Designing a minibinder against Cas2

The starting design is a 64-residue minibinder with three helices, and its target is the CRISPR-associated endoribonuclease Cas2 from Alphaproteobacteria. None of these binders was made or tested, so all structures, contacts and effects on binding are predictions.

Target sequence: MAKQKRWVRVFAYDVVSNRMRSKVADILEEVAVRVQLSVFEGRLTDRELDAVMARLQPLLTREDKLRVYTLPDGLLAACRRIGGAPLPEQQGFWLL

Starting binder: SEEERIERFIRVMLGLAILAKQTGDEELKESVLEKFRETLENAPESLKEIIRKGFEEAKKIIES

Structure prediction before any mutation:
């Protein structure tokens, strides 16, 4: 009965090593879209998020930073009124 | 396109500004403002106006 809802996740990072930073970006591009240097947005279930974070964690040292934010649906709708362009939520992601 | 990316960036940052205000996350508040400054500094002149408008909205949310 456990449905896996996809939530908007925002990944923001500051990775010191150029080599590791490229690997972080490569992994995030599998599941998300880059919206700015070191910022990615993706729609992920909790399981998908956990799997991505497990792949990212060994690439990070104590000088690196990674934050992941989960945005509720209503929050993004409010943001659209301010920013203009519609969110990409209608690409069928909500069917999962 | 770069315009579509910038518009998505603004929406994401405004969503984070709202989240930061609701949760009292001061680090996130500062991160949002810094990302707006960086993006505004580096953006093409044709896109700076929309970024400035988003930045002002983020400041209103965070400081309200």
């Amino acid at each position: 009965m456990a449905k896996q809802k996809r939530w908007v996740r925002v990944f923001a990072y500051d990775v010191v090593s150029n080599r590791m930073r490229s690997k972080v970006a490569d992994i995030l591009e599998e599941v998300a879209v880059r919206v700015q240097l070191s910022v990615f947005e993706g729609r992920l279930t909790d399981r998908e998020l956990d799997a991505v974070m497990a792949r990212l964690q060994p690439l990070l040292t104590r000088e690196d930073k990674l934050r992941v934010y989960t945005l509720p649906d209503g929050l993004l709708a409010a943001c659209r009124r301010i920013g203009g362009a519609p969110l990409p939520e209608q690409q069928g992601f909500w069917l999962l | 396109s770069e315009e579509e990316r910038i518009e998505r960036f603004i929406r994401v940052m405004l969503g984070l500004a709202i989240l930061a205000k609701q949760t009292g996350d001061e680090e996130l508040k500062e991160s949002v403002l810094e990302k707006f400054r960086e993006t505004l500094e580096n953006a093409p002149e044709s896109l700076k106006e929309i970024i400035r408008k988003g930045f002002e909205e983020a400041k209103k949310i965070i400081e309200s």

Helix 1 of the binder supplies most of the interface. R5, R8 and F9 gather around target V35, V12 and L16 cover target V10, and L19 lies against target Y69, all on the target's strands. From helix 2, E27 forms a salt bridge with target R67. Each variant mutates the current lead, initially this design. Residues belong to the binder unless marked as the target's.

Q: R8 touches target V35 and forms a salt bridge with target E41, while L19 rests on target Y69. What happens with R to T at position 8 and L to I at position 19?

A: The pair is predicted to be severely damaging, and the binder cannot be placed reliably. Threonine cannot form the salt bridge, and isoleucine branches closer to the backbone than leucine, so either could be responsible.

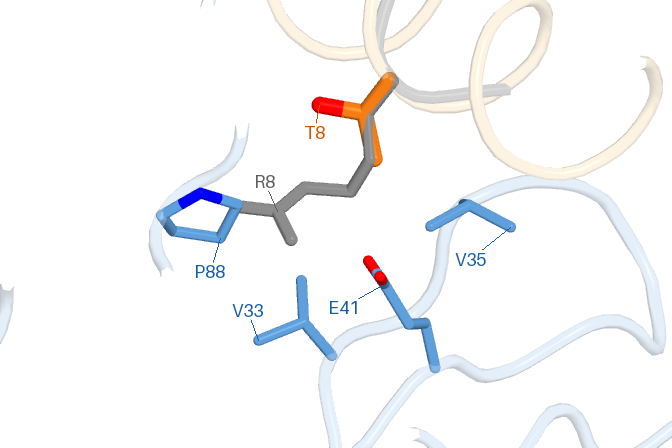
R to T at position 8 near target V35 and E41, with the old side chain gray, the new one orange and target residues blue. Here and below, any dashes link polar atoms that lie close in one sampled model; the text goes by what most predictions agree on, which may be fewer bonds.

Q: What about E to R at position 7, R to L at position 8 and E to Y at position 57? E7 has no stable partner, R8 pairs with target E41, and E57 in helix 3 touches target I82.

A: These are predicted to be very damaging, leaving no dependable model of the complex. Losing the charge at position 8 is again a plausible cause, though the other mutations may contribute.

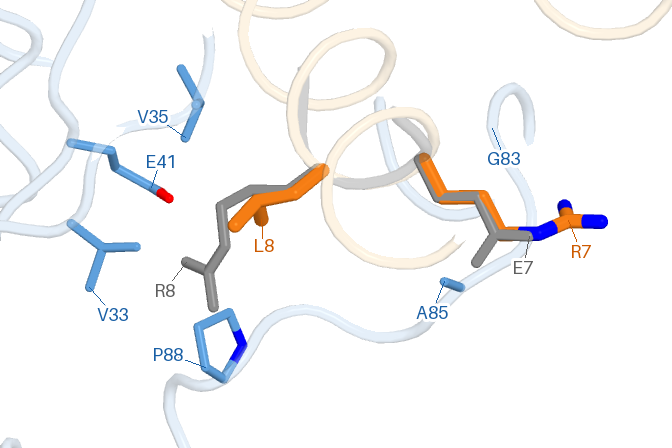
R to L at position 8 and E to R at position 7, with target V35, E41 and A85.

Q: R11 grazes target C79 and the stretch from target A85 to P88, and L19 meets target Y69. How do R to A at position 11 and L to Q at position 19 fare?

A: A strongly damaging effect is predicted, and the binder's placement becomes uncertain. Polar glutamine may be a poor substitute for leucine against an aromatic ring.

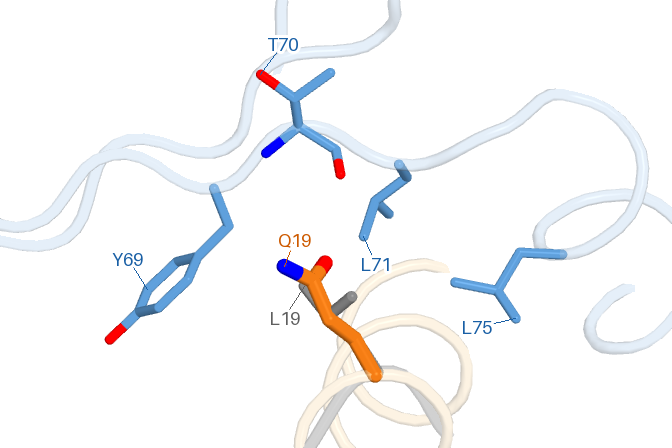
L to Q at position 19, with target Y69, L71 and L75.

Q: F9 lies against target V35 and Q36, and L14 against target I82. What follows from F to Y at position 9 and L to F at position 14?

A: The variant is predicted to be severely damaging. Y9 keeps the same partners and F14 meets target C79, but K35 loses target V39 and T39 loses its hydrogen bond to target Q36. Larger side chains on helix 1 may disturb how helix 2 sits.

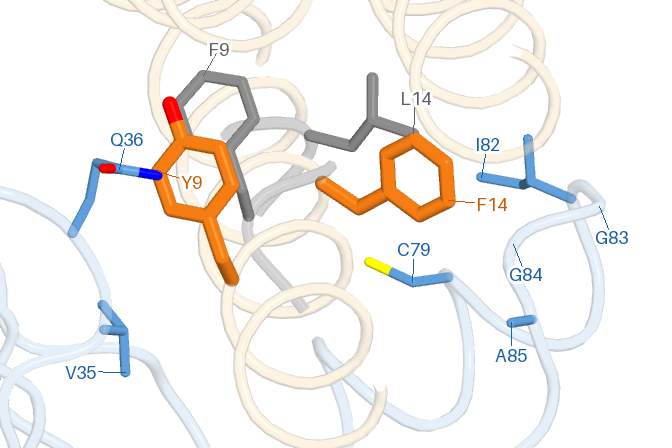
F to Y at position 9 and L to F at position 14, with target V35, Q36, C79 and I82.

Q: R11 makes only glancing contacts, and G15 scarcely reaches target L71, L75 and C79. What do R to G at position 11 and G to A at position 15 do?

A: They are predicted to be advantageous, and this variant becomes the current lead. The binder shifts, bringing R8 near the like charge of target R80, and A15 nestles against target L71, L75 and L76. Its methyl group probably fills a small hydrophobic space, although removing the bulky R11 may also help.

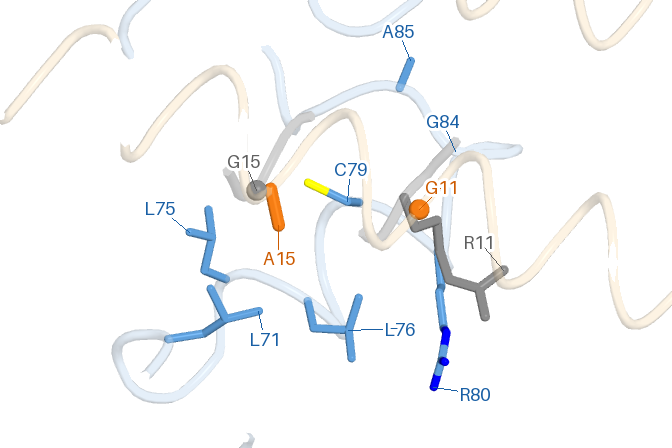
R to G at position 11 and G to A at position 15, with target L71, L75, L76 and C79.

Q: Q22, N42 and I51, one on each helix, have no lasting target contact. What comes of Q to N at position 22, N to R at position 42 and I to V at position 51?

A: Together they are predicted to be advantageous, and all are carried forward. N22 and V51 stay off the interface, R42 brushes target L37, and E38 gains a hydrogen bond to target Q36. The benefit may arise along helix 2, but no single mutation can be credited.

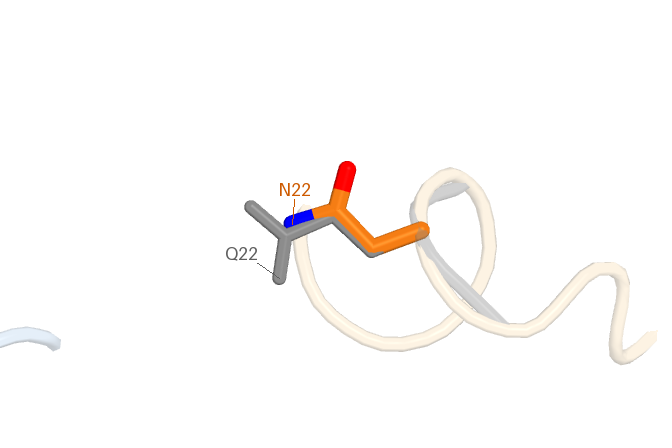
Q to N at position 22, with no target residue close enough to draw.

Q: K21, S31 and F55 also lack regular partners on the target. How about K to R at position 21, S to I at position 31 and F to M at position 55?

A: This set is predicted to be advantageous and joins the current lead. Of the new residues only I31 reaches the target, lightly touching its A12, K65, R67 and Y69. The binder shifts, E27 lies more closely against target R67, and K35 hydrogen bonds to the backbone of target Y13. Better seating of helix 2 may outweigh E34 approaching the like charge of target D14.

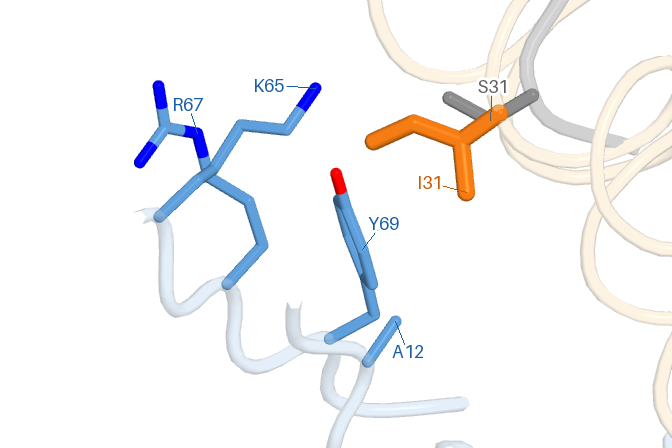
S to I at position 31, with target A12, K65, R67 and Y69.

Q: L19 touches target Y69. K35 forms a salt bridge with target D14, hydrogen bonds to target Y13 and S38, and touches target V39. E38 hydrogen bonds to target Q36 but sits near the acidic target D14. What happens with L to W at position 19, K to R at position 35 and E to L at position 38?

A: The combination is predicted to be highly damaging. The binder moves, W19 meets target L71 and P72 instead, and L38 has no stable partner. R35 retains only target Y13 and V39, suggesting that lysine fits this polar site better, though all three positions lose their earlier interactions in whole or part.

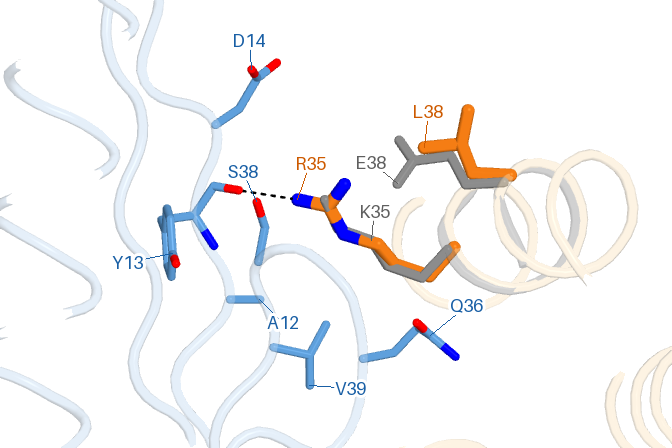
K to R at position 35 and E to L at position 38, with target Y13, D14, Q36 and S38.

Q: F9 contacts target V35 and Q36, V12 contacts target V10, V35 and E41, and L14 now contacts target C79. What about F to L at position 9, V to A at position 12 and L to H at position 14?

A: These are predicted to be severely damaging, with no trustworthy placement. Shrinking two hydrophobic side chains and making another polar probably erodes the main binding face.

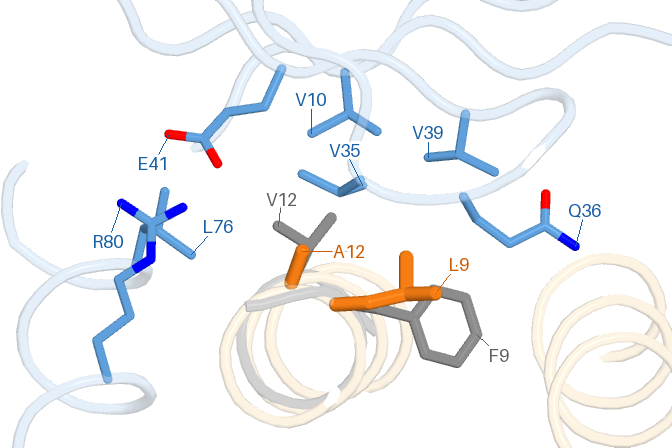
V to A at position 12 and F to L at position 9, with target V10, V35, Q36 and E41.

Q: With V12 on target V10, V35 and E41, and L14 on target C79, what do V to M at position 12 and L to A at position 14 do?

A: A damaging effect is predicted. M12 keeps the same partners, A14 touches target C79 and G84, and new contacts appear elsewhere, while E38 loses its hydrogen bond to target Q36. The contacts do not clearly explain the result.

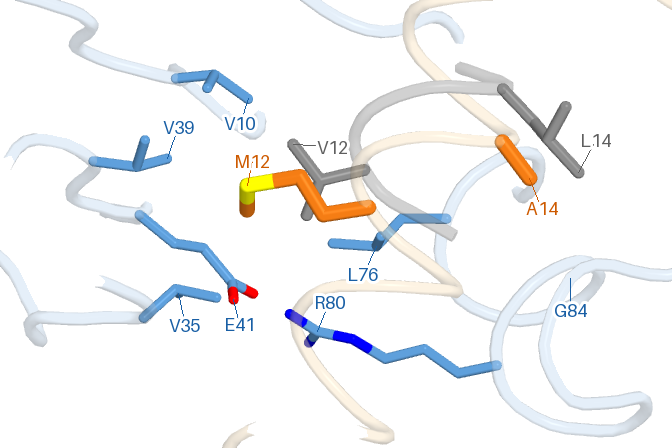
V to M at position 12 and L to A at position 14, with target V10, V35, E41 and G84.

Q: R8 pairs with target E41 beside target V35 and R80, R42 rests on target L37, and E57 skims target W94. How do R to Y at position 8, R to I at position 42 and E to W at position 57 fare?

A: They are predicted to be damaging. Y8 replaces the salt bridge with a hydrogen bond to target E41, I42 keeps target L37, and W57 finds no lasting partner. R5 loses target V35, and E38 its bond to target Q36. A neutral hydrogen bond may only partly replace the charge pair.

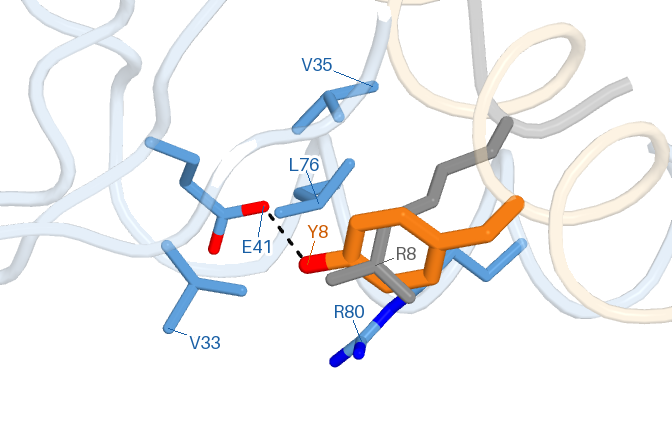
R to Y at position 8, with target V35, E41 and R80.

Q: In helix 3, I50 touches target P86 and K53 touches target L95. What follows from I to L at position 50 and K to Q at position 53?

A: The pair is predicted to be tolerated, with little change, so the current lead stays. Both contacts fade, while E27 gains a salt bridge with target K65. These loop contacts may matter little, or the new bridge may compensate.

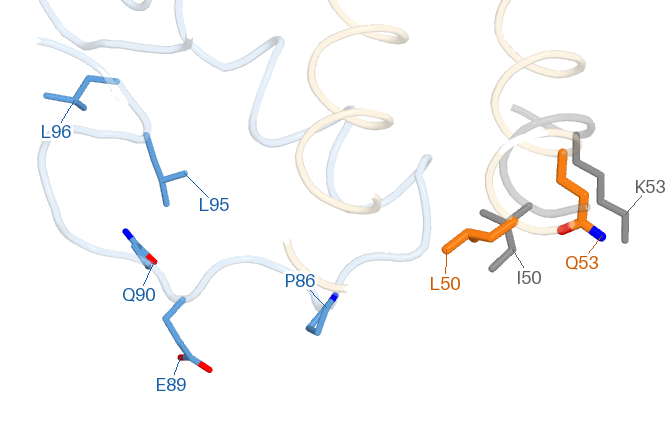
I to L at position 50 and K to Q at position 53, with target P86 and L95.

Q: M13 meets target V39, A15 meets target L75 and L76, and I31 grazes target A12, K65, R67 and Y69. What about M to Q at position 13, A to G at position 15 and I to V at position 31?

A: This variant is predicted to be very damaging, and no reliable arrangement emerges. Each mutation removes hydrophobic surface, and glycine may also loosen helix 1.

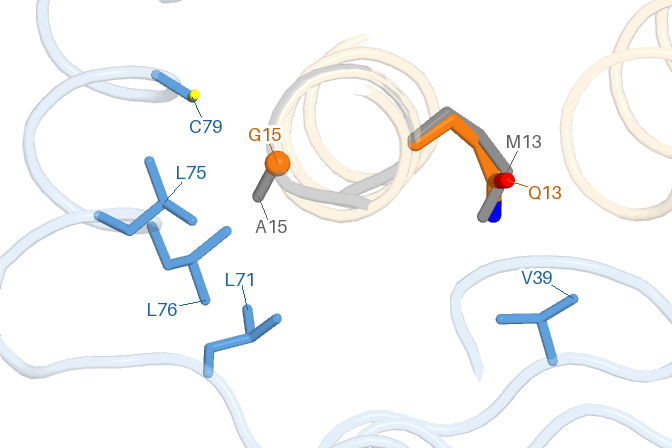
A to G at position 15 and M to Q at position 13, with target V39, L75 and L76.

Q: E3 has no regular partner, I50 touches target P86, and E57 skims target W94. What comes of E to R at position 3, I to L at position 50 and E to L at position 57?

A: They are predicted to be tolerated but essentially neutral, and are not kept. L50 meets target L87, and L57 and I61 settle against target W94, while R5 loses target V35. Added hydrophobic contact from helix 3 seems to bring no net gain.

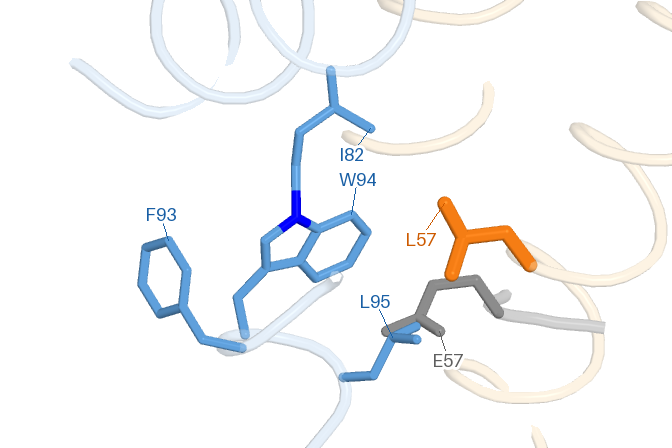
E to L at position 57, with target I82, F93, W94 and L95.

Q: E3 is off the interface, and V12 sits against target V10, V35 and E41. What happens with E to A at position 3 and V to M at position 12?

A: The pair is predicted to be damaging. M12 trades target V35 for target L76, and E38 loses its hydrogen bond to target Q36. Both variants carrying M12 lose that bond, suggesting that the longer side chain alters the binder's seating.

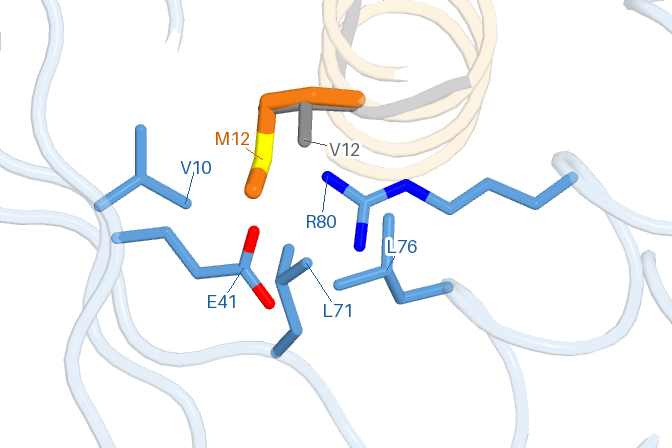
V to M at position 12, with target V10, E41 and L76.

Q: R8 forms its salt bridge with target E41, and E38 hydrogen bonds to target Q36. How do R to F at position 8 and E to D at position 38 fare?

A: A severely damaging effect is predicted, with the complex left uncertain. Phenylalanine offers target E41 neither a charge nor tyrosine's hydroxyl, and the shorter aspartate may fail to reach target Q36.

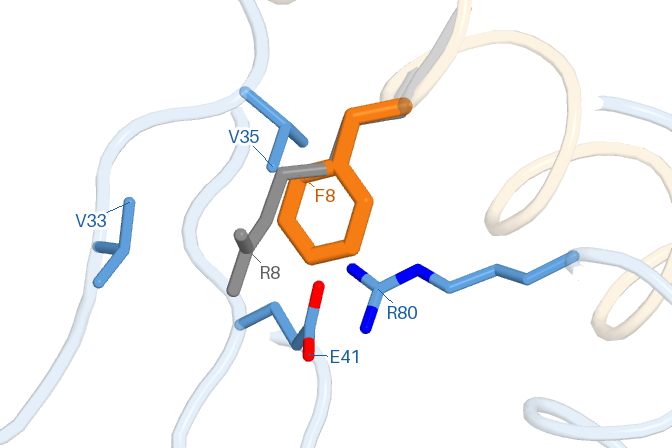
R to F at position 8, with target V35, E41 and R80.

The best design overall is the current lead, which carries G11, A15, R21, N22, I31, R42, V51 and M55. It is predicted to be far better than the start, and its interface is modelled with confidence.

Final binder: SEEERIERFIGVMLALAILARNTGDEELKEIVLEKFRETLERAPESLKEIVRKGMEEAKKIIES

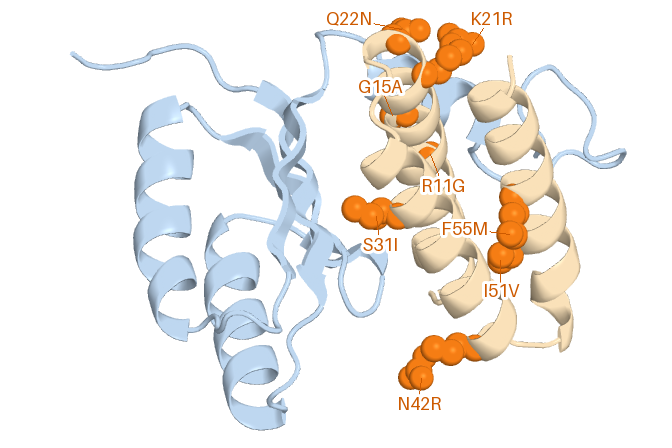
The whole final complex, with the target pale blue, the binder pale orange and side chains that differ from the start as orange spheres.

The predictions favor a hydrophobic face on helix 1 with closely matched sizes: phenylalanine at 9, compact valine at 12, methionine at 13, alanine at 15 against target L75 and L76, and leucines at 14, 16 and 19. Around it they favor specific polar partners: arginine at 8 for target E41, lysine at 35 for target D14 and its neighbors, and glutamates at 27 and 38 for target R67 and Q36. Helix 3 appears more forgiving. Because mutations come in groups, these preferences are inferences, and those at 16 and 27 rest on contacts alone. The predictions disfavor removing the charge at 8, resizing 12, replacing the leucines at 14 and 19, and putting polar side chains into the hydrophobic face.